# An antibody against the loops of a phosphoesterase

The surface covered by this antibody Fv was mostly loops, carrying an exposed tyrosine, several histidines and some arginines, with an acidic helix at one edge. It belongs to a phosphoesterase from Candidatus Egerieicola.

Target: MTEIVVFSDTHGRYDLVKKLVERHEKTAKLFLFCGDGYPQIQTLLTYHPNLPIRCVRGNCDPFECTWPVEDLVEVDGVKIFFTHGHAYQVGYGLEELEQTARDLGASIACYGHTHVRLEEYRQGLYLFNPGSVGRSRMGKNSYGVLELSDAGIFTRICDL

Starting design: VH: EVQLQQSGPELVKPGASVKISCKASGYTFSKLLINWVKQSPEKSLEWIGEMFPKNLKTTYNQNFKAKATLTVDQSSSTAYMQLKSLTSEDSAVYYCARVPPDMNEITEDSEVVWGTGTTVTVSS VL: DIQMTQSPASLSASVGATVTITCRTSENIDINLAWYQQRQGKSPQLLVYAASRLADGVPSRFSGSGSGTQYSLKINSLQSEDVARYYCQHYDLLSSTFGGGTQLEIK

Co-folded model of the target and the binder:
């Protein structure tokens, strides 16, 4: 079983970033950050310089942020596409995000931006929003976990 | 060039409804949002809501959910706002505005453009 | 709901002066703030977006700054044509809120 932590939209709450990282740093193979939190990630990397993390840029991240707008990773043969989502207009529908993920052969598409958690499965594709670490618009602040095993892909949302 | 031409002034009685039009030209109507804003006689601005013509998604300010209905006619590139159950507090200038889906990334093809304004006066 | 406190409500200054209008927010809105100018009898026009980015065609004497909960619009070398009402605006996917406005006059 391989564990991947997905989180997004920190909005100044480094304390909550620290909390979720400390919960998972000994068990997670990879952390994926879906944007809007460059300052908090810079602080995180000061204290955890070897953390296995991949980051994409959100629409509120400063211009000096050099992270790509989107990224594709492969873990245990599973392709995971992730982006902040603003470039795919995810606040107004998931069609463009879904199509892009399918064109890339992804099994999982992760995004942020809306501050609203989401777990959906559509014809072989998991659509996953971990919610906002710092400013949830629906329920508690949150992050997500992906678990990859011989039994398949399992997603869950964790409260902070 | 890009223009949002609004319908003319309305003088209406309390309890009636009014439908304001906002005809868009100079760009692809479906690609950008239409926002609606109320300006009171005291000059305060209130966001009423927005419509995305691409998929007809609407979002309303909670204070206007019972007052306003946003629609579009794709074939004429026209947005509409209907206001119902009018009272004297609804007397205002109403604006439509074209707005990009992400205000933090404006391009030369997605600049913010405001309509000409429509004055609604509710008489006793 | 995000509350916006814009100050001052009115402002009078001489041509050539530097003026600053401020907007405070009830919670962190990052850079999601715009400034508008409305001349008497006209529709509002965008001056600044993303807290500090100048809209196309806006004179460089205008500038925006701030982040988090405190934002400012600065007008250097005030001109008579800058007589107008100014508004800050918070925007996000679910809502938008305007500040109360600032009336700028020339003495």
């Amino acid at each position: 079983m391989t564990e991947i932590v997905v989180f997004s939209d920190t909005h100044g709450r480094y304390d909550l970033v620290k909390k979720l990282v400390e919960r998972h740093e000994k068990t997670a193979k990879l952390f994926l950050f879906c944007g809007d939190g460059y300052p908090q990630i810079q602080t995180l990397l000061t204290y955890h310089p070897n953390l296995p993390i991949r980051c994409v840029r959100g629409n509120c991240d400063p211009f000096e942020c050099t992270w790509p707008v989107e990224d594709l990773v492969e873990v245990d043969g599973v392709k995971i596409f992730f982006t902040h989502g603003h470039a795919y207009q995810v606040g107004y529908g998931l069609e463009e995000l879904e199509q892009t993920a399918r064109d890339l052969g992804a099994s999982i598409a992760c995004y942020g931006h809306t501050h609203v958690r989401l777990e959906e499965y559509r014809q072989g594709l998991y659509l996953f929003n971990p919610g906002s670490v710092g400013r949830s618009r629906m329920g508690k602040n949150s992050y997500g976990v992906l678990e990859l095993s011989d039994a398949g892909i399992f997603t869950r949302i964790c409260d902070l | 060039e890009v223009q949002l031409q609004q319908s003319g002034p309305e003088l209406v009685k309390p309890g009636a409804s009014v439908k304001i039009s906002c005809k868009a030209s100079g760009y692809t109507f479906s690609k950008l949002l239409i926002n609606w804003v109320k300006q009171s006689p005291e000059k305060s601005l209130e966001w009423i809501g927005e419509m995305f013509p691409k998929n007809l998604k609407t979002t309303y300010n909670q204070n206007f959910k019972a007052k306003a209905t946003l629609t579009v006619d794709q074939s004429s590139s026209t947005a509409y706002m209907q206001l119902k159950s009018l009272t004297s507090e609804d007397s205002a200038v109403y604006y439509c505005a074209r707005v990009p889906p992400d205000m933090n990334e404006i391009t030369e093809d997605s600049e913010v453009v405001w309509g000409t304004g429509t004055t609604v006066t509710v008489s006793s | 709901d995000i509350q916006m406190t814009q100050s001052p409500a009115s402002l009078s200054a001489s041509v050539g002066a530097t003026v600053t209008i401020t907007c405070r927010t009830s919670e962190n809105i990052d850079i999601n703030l715009a400034w508008y100018q409305q001349r008497q009898g006209k529709s509002p026009q965008l001056l600044v977006y993303a807290a500090s980015r100048l809209a196309d065609g806006v004179p460089s004497r205008f500038s925006g700054s701030g982040s988090g909960t405190q934002y400012s619009l600065k007008i250097n070398s005030l001109q008579s044509e800058d007589v107008a009402r100014y508004y800050c605006q918070h925007y996000d996917l679910l809502s938008s809120t305007f500040g109360g406005g600032t009336q700028l006059e020339i003495k």

H: and L: mark the antibody's heavy and light chains, each numbered sequentially, and residues without a prefix belong to the target. Every structure was modelled, and every effect came from comparing predicted interfaces rather than from measurement.

## CDR-L3 and CDR-H3

Relative to the starting design, L:Ile31Leu + L:Leu93Phe + L:Leu94Ala made the predicted interaction much weaker. Originally, L:Ile31 lay against Cys60, L:Leu94 against Arg137, and L:Leu93 among Gly91, Tyr92, His113 and Thr114. The variant could not be placed reliably, so its contacts offered no explanation.

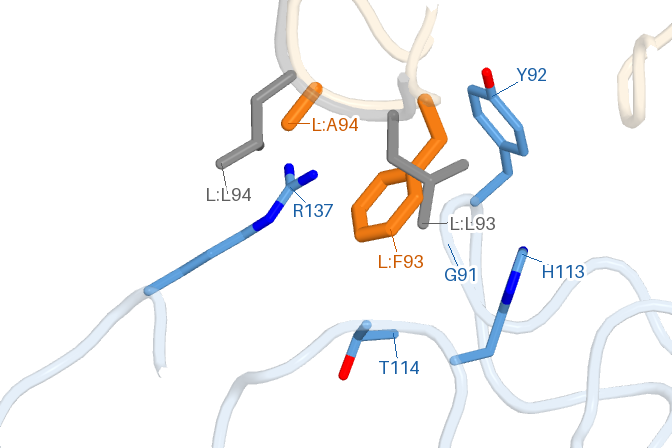
L:Leu93Phe and L:Leu94Ala near Gly91, Tyr92 and Arg137, with old side chains gray, new ones orange and target residues blue. Each close-up shows one of several predicted models, with close polar atoms joined by dashes; the text counts only contacts that most of the models share.

The variant H:Pro101Tyr + H:Asp102Lys showed a large loss in predicted affinity. The proline had rested on Gln89 and Tyr92, and the aspartate had hydrogen-bonded to Asn59. Added bulk or the reversed charge may have interfered, but again no dependable pose emerged.

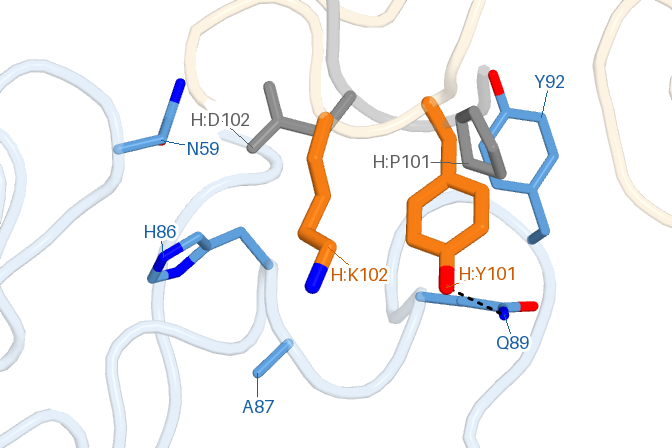
H:Pro101Tyr and H:Asp102Lys near Asn59, Gln89 and Tyr92.

For H:Pro101Val + L:Asn32Glu, predicted binding improved, making this the running best. Valine kept proline's partners, Gln89 and Tyr92, while L:Glu32 settled against Cys60, which asparagine had only grazed. H:Glu50 also began packing against Tyr92. Closer packing plausibly helped, though neither mutation was tested alone.

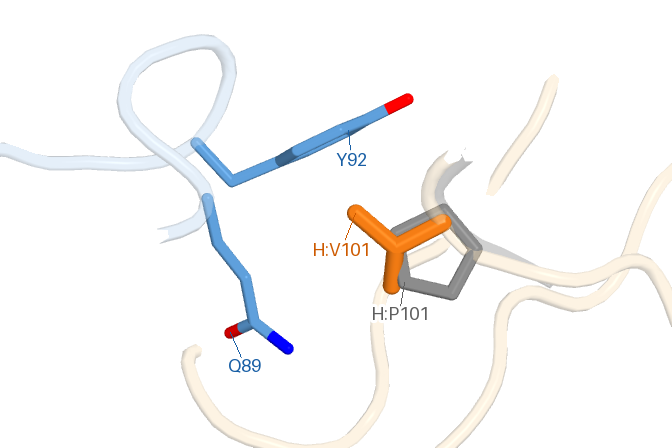
H:Pro101Val beside Gln89 and Tyr92.

The H:Val101Pro + L:Ile29Val + L:Leu93Asp variant was dropped, predicted to bind much worse. The first two mutations left their contacts unchanged. L:Asp93 hydrogen-bonded to His113 but lost Thr114, and partly burying a charge in leucine's place was probably costly.

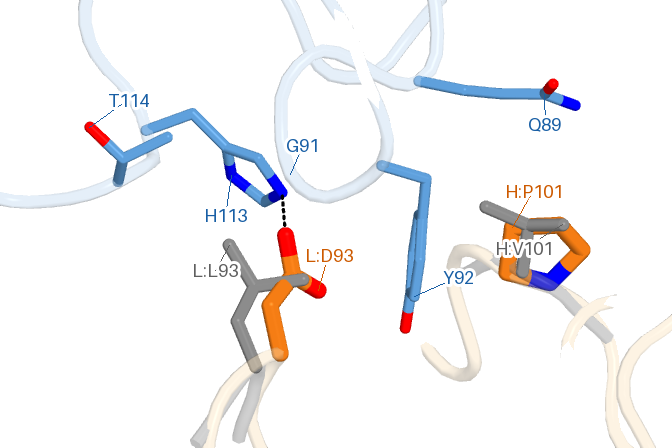
L:Leu93Asp and H:Val101Pro with Gln89, Tyr92, His113 and Thr114.

## CDR-L1 and the Cys60 patch

Against the running best, L:Ile29Gly + L:Asp30Glu + L:Ile31Thr was predicted to be far weaker. L:Glu30 kept the hydrogen bond to His11 and added a salt bridge to Arg135. However, L:Gly29 lost a faint touch on Arg135 and L:Thr31 let go of Cys60. Removing both isoleucines may have cost packing and loosened the loop.

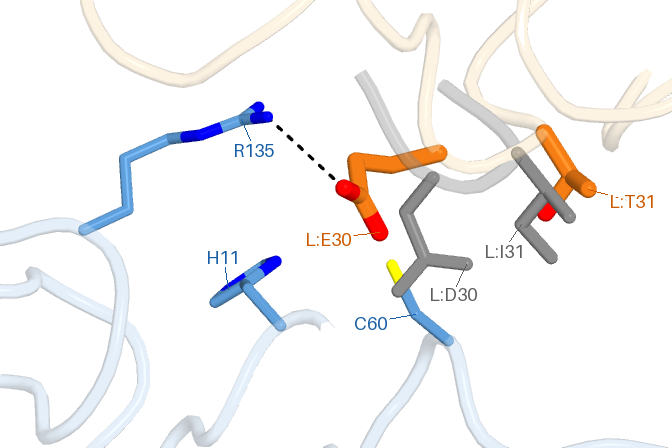
L:Asp30Glu and L:Ile31Thr near His11, Cys60 and Arg135.

## The heavy chain around Tyr92 and His86

H:Leu33Lys + H:Glu105Ser made the modelled interaction much weaker than the running best's. Lysine still lay against Tyr92 and added a hydrogen bond, but H:Glu50 lost its packing there. Serine, short and neutral, gave up glutamate's salt bridge to the target's Arg57 and its hydrogen bond to His86.

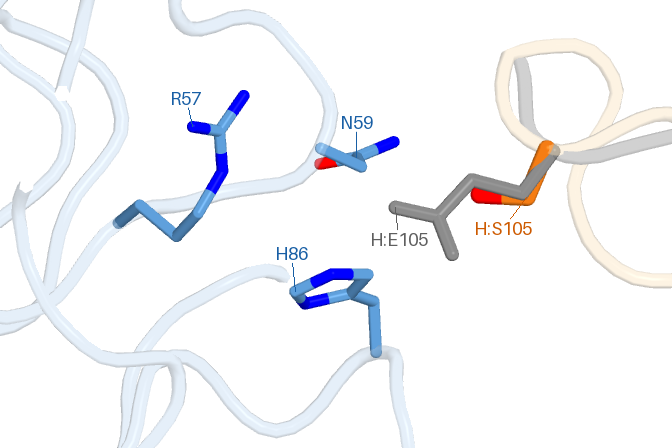
H:Glu105Ser with the target's Arg57, Asn59 and His86.

Variant H:Val101Pro + H:Glu105Tyr brought a loss in predicted affinity. Proline touched the same residues as valine. Tyrosine leaned on His86 and Ala87, which perhaps could not repay the loss of glutamate's polar bonds to Arg57 and His86.

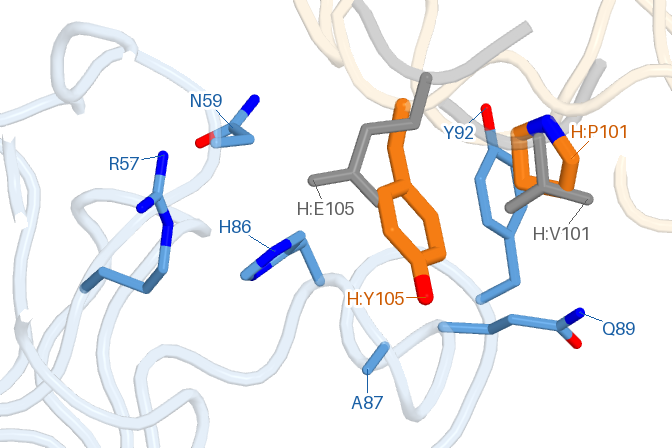
H:Glu105Tyr and H:Val101Pro near the target's Arg57, His86, Ala87 and Tyr92.

With H:Lys57Ile + H:Asp102His, predicted binding weakened sharply. Isoleucine stayed against Tyr92, but its hydrocarbon side chain could not replace lysine's hydrogen bond to the Gly91 backbone. Histidine left Asn59 for His113 and His86, bonding to the latter's backbone. Packing also disappeared between H:Glu50 and Tyr92, and between L:Leu93 and His113.

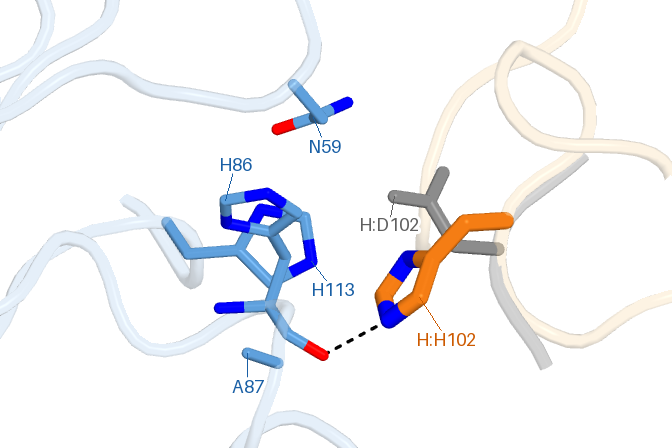
H:Asp102His among Asn59, His86 and His113.

## Asn59, His11 and the Gly91 loop

The H:Asp102Asn + L:Asp30Glu + L:Leu93Pro variant was set aside, predicted to bind worse. Neutral H:Asn102 lost the hydrogen bond to Asn59, and proline kept only His113 of leucine's partners. These losses apparently outweighed a busier CDR-L1, where L:Glu30 touched Cys60 and, like L:Asn28, bonded to the His11 backbone.

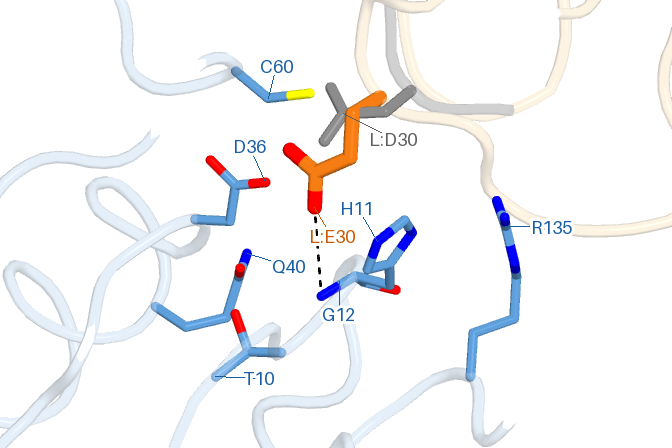
L:Asp30Glu near His11, Cys60 and Arg135.

H:Phe52Leu + L:Asp92Tyr + L:Leu93Lys came out far weaker than the running best in the prediction. It removed an aromatic ring from Gln89 and Tyr92, took away Arg137's salt-bridge partner, and put a charge in leucine's niche. Without a trustworthy pose, the causes remained uncertain.

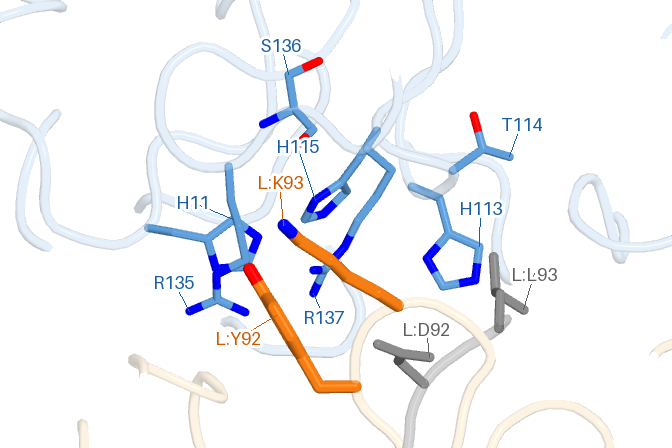
L:Leu93Lys and L:Asp92Tyr near His113, Thr114 and Arg137, with the variant laid onto the earlier design's pose.

Relative to the running best, H:Asp102Glu + L:Ser52Thr + L:Leu94Phe strengthened the predicted interaction, and all were carried forward. The longer H:Glu102 traded Asn59 for packing on His86 and a hydrogen bond to His113. L:Phe94 lay on Gly91 instead of Arg137, and glycine's exposed backbone may suit a flat ring. Position L:52 made no stable contact before or after, while L:Asp30 lost its hydrogen bond to His11.

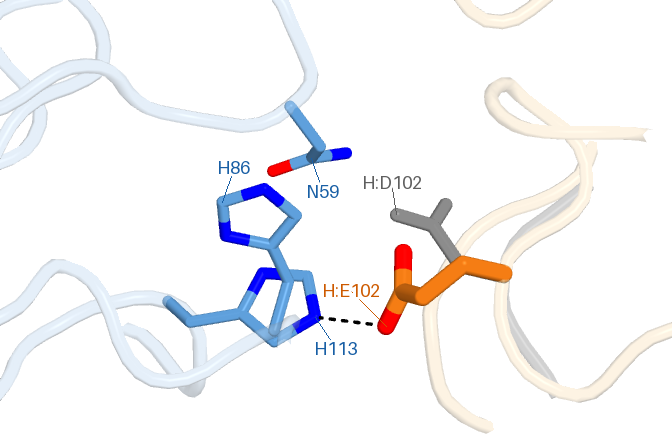
H:Asp102Glu with Asn59, His86 and His113.

Variant H:Glu102Asn + L:Asp30Glu registered a loss in computed affinity. Asparagine lost the His113 bond and only brushed Asn59 and His86, while H:Glu105 lost its bond to His86. Position L:30 shifted from Cys60 to His11. As before, the results hinted that H:102 preferred an acid.

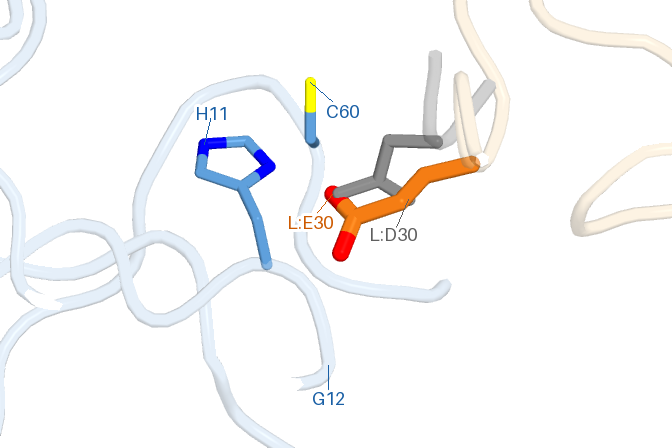
L:Asp30Glu near His11, Gly12 and Cys60.

## CDR-H2, Tyr92 and the neighboring helix

Predicted binding fell steeply with H:Glu50Lys + H:Phe52Thr + L:Leu93Glu. Lysine preserved the Tyr92 contacts, but the smaller threonine lost Gln89, as did H:Lys54, and H:Glu102 swung back to Asn59. L:Glu93 bonded to His113 and lost Thr114, just as aspartate had, again suggesting a poor site for charge.

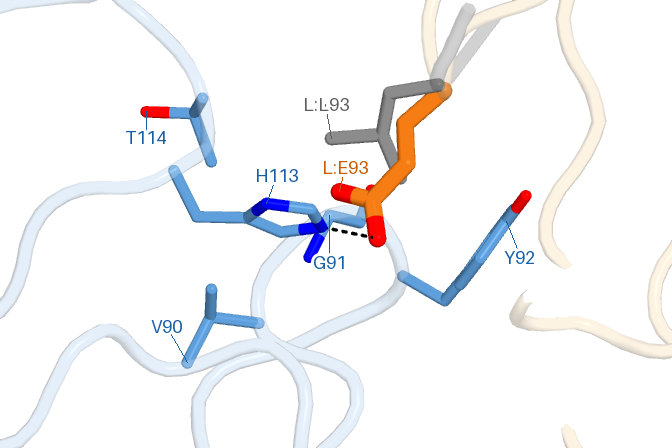
L:Leu93Glu among Gly91, Tyr92, His113 and Thr114.

The H:Asn55Arg + L:Asp30Glu + L:Glu32Asn variant was kept, predicted to bind better. Asparagine at H:55 had bonded to the Tyr92 backbone; arginine lay against Tyr92 and Glu95 and formed salt bridges with the helix's Glu95 and Glu96. L:Glu30 left Cys60 to bond with His11 and pair with Arg135, L:Asn32 eased off Cys60, and H:Glu102 exchanged its His113 bond for Asn59. Complementary charges probably helped, although L:Asp30Glu had also appeared in losing variants.

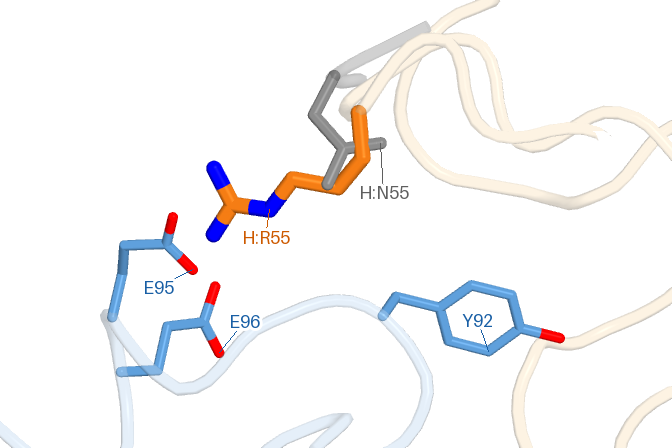
H:Asn55Arg with Tyr92, Glu95 and Glu96.

Compared with the running best, H:Glu50Lys + H:Lys57Arg + L:Leu93Lys was much weaker in the model. H:Lys50 kept its bond to Tyr92 but lost the packing, and H:Arg57 switched its backbone bond from Gly91 to Tyr92. L:Lys93 abandoned Gly91, Tyr92 and Thr114 for His113. The L:Asp92 salt bridge to Arg137 also broke, perhaps disturbed by the added positive charge.

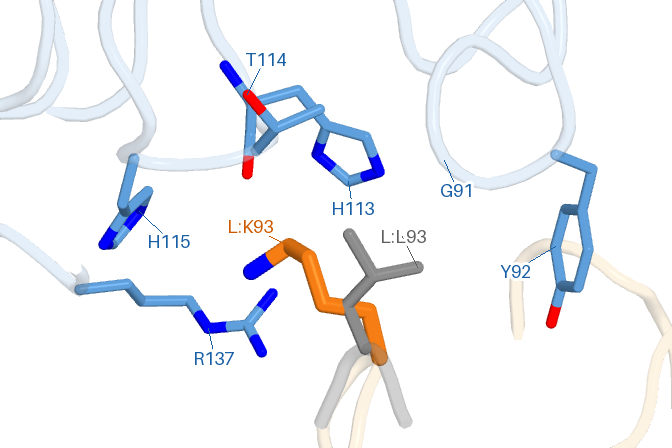
L:Leu93Lys near Tyr92, His113, Thr114 and Arg137.

## What this surface asks of a binder

The best design carried H:Asn55Arg + H:Pro101Val + H:Asp102Glu + L:Asp30Glu + L:Ser52Thr + L:Leu94Phe. It had a confidently modelled interface and was predicted to bind far better than the start.

Final design: VH: EVQLQQSGPELVKPGASVKISCKASGYTFSKLLINWVKQSPEKSLEWIGEMFPKRLKTTYNQNFKAKATLTVDQSSSTAYMQLKSLTSEDSAVYYCARVPVEMNEITEDSEVVWGTGTTVTVSS VL: DIQMTQSPASLSASVGATVTITCRTSENIEINLAWYQQRQGKSPQLLVYAATRLADGVPSRFSGSGSGTQYSLKINSLQSEDVARYYCQHYDLFSSTFGGGTQLEIK

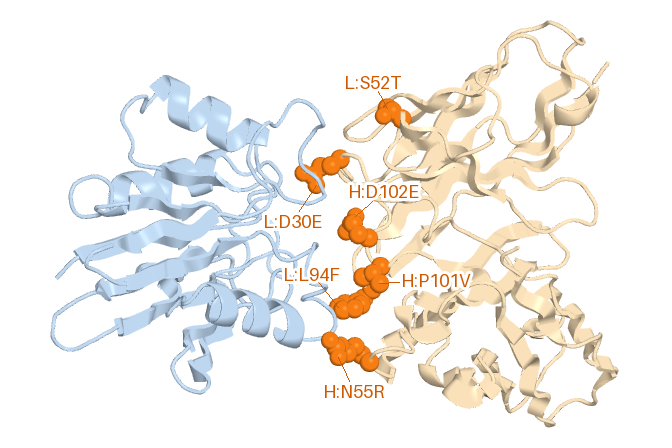
The final complex, with the target pale blue, the binder pale orange and side chains that differ from the start as orange spheres.

The predictions favored surrounding Tyr92 with hydrophobic side chains at H:Leu33, H:Phe52, H:Val101, L:Leu93 and L:Phe94, supported by hydrogen bonds from H:Glu50 to Tyr92 and H:Lys57 to Gly91. L:Ile31 covered Cys60.

Around that core, they favored matched charges: H:Lys54 and H:Arg55 facing the acidic helix, L:Glu30 and L:Asp92 facing Arg135 and Arg137, and acids at H:102 and H:105 near Asn59 and His86.

They argued against removing those CDR-H3 acids, shrinking H:Phe52, or replacing L:Leu93, especially with a charged residue. Because every variant combined mutations, these preferences remain inferences from groups of changes.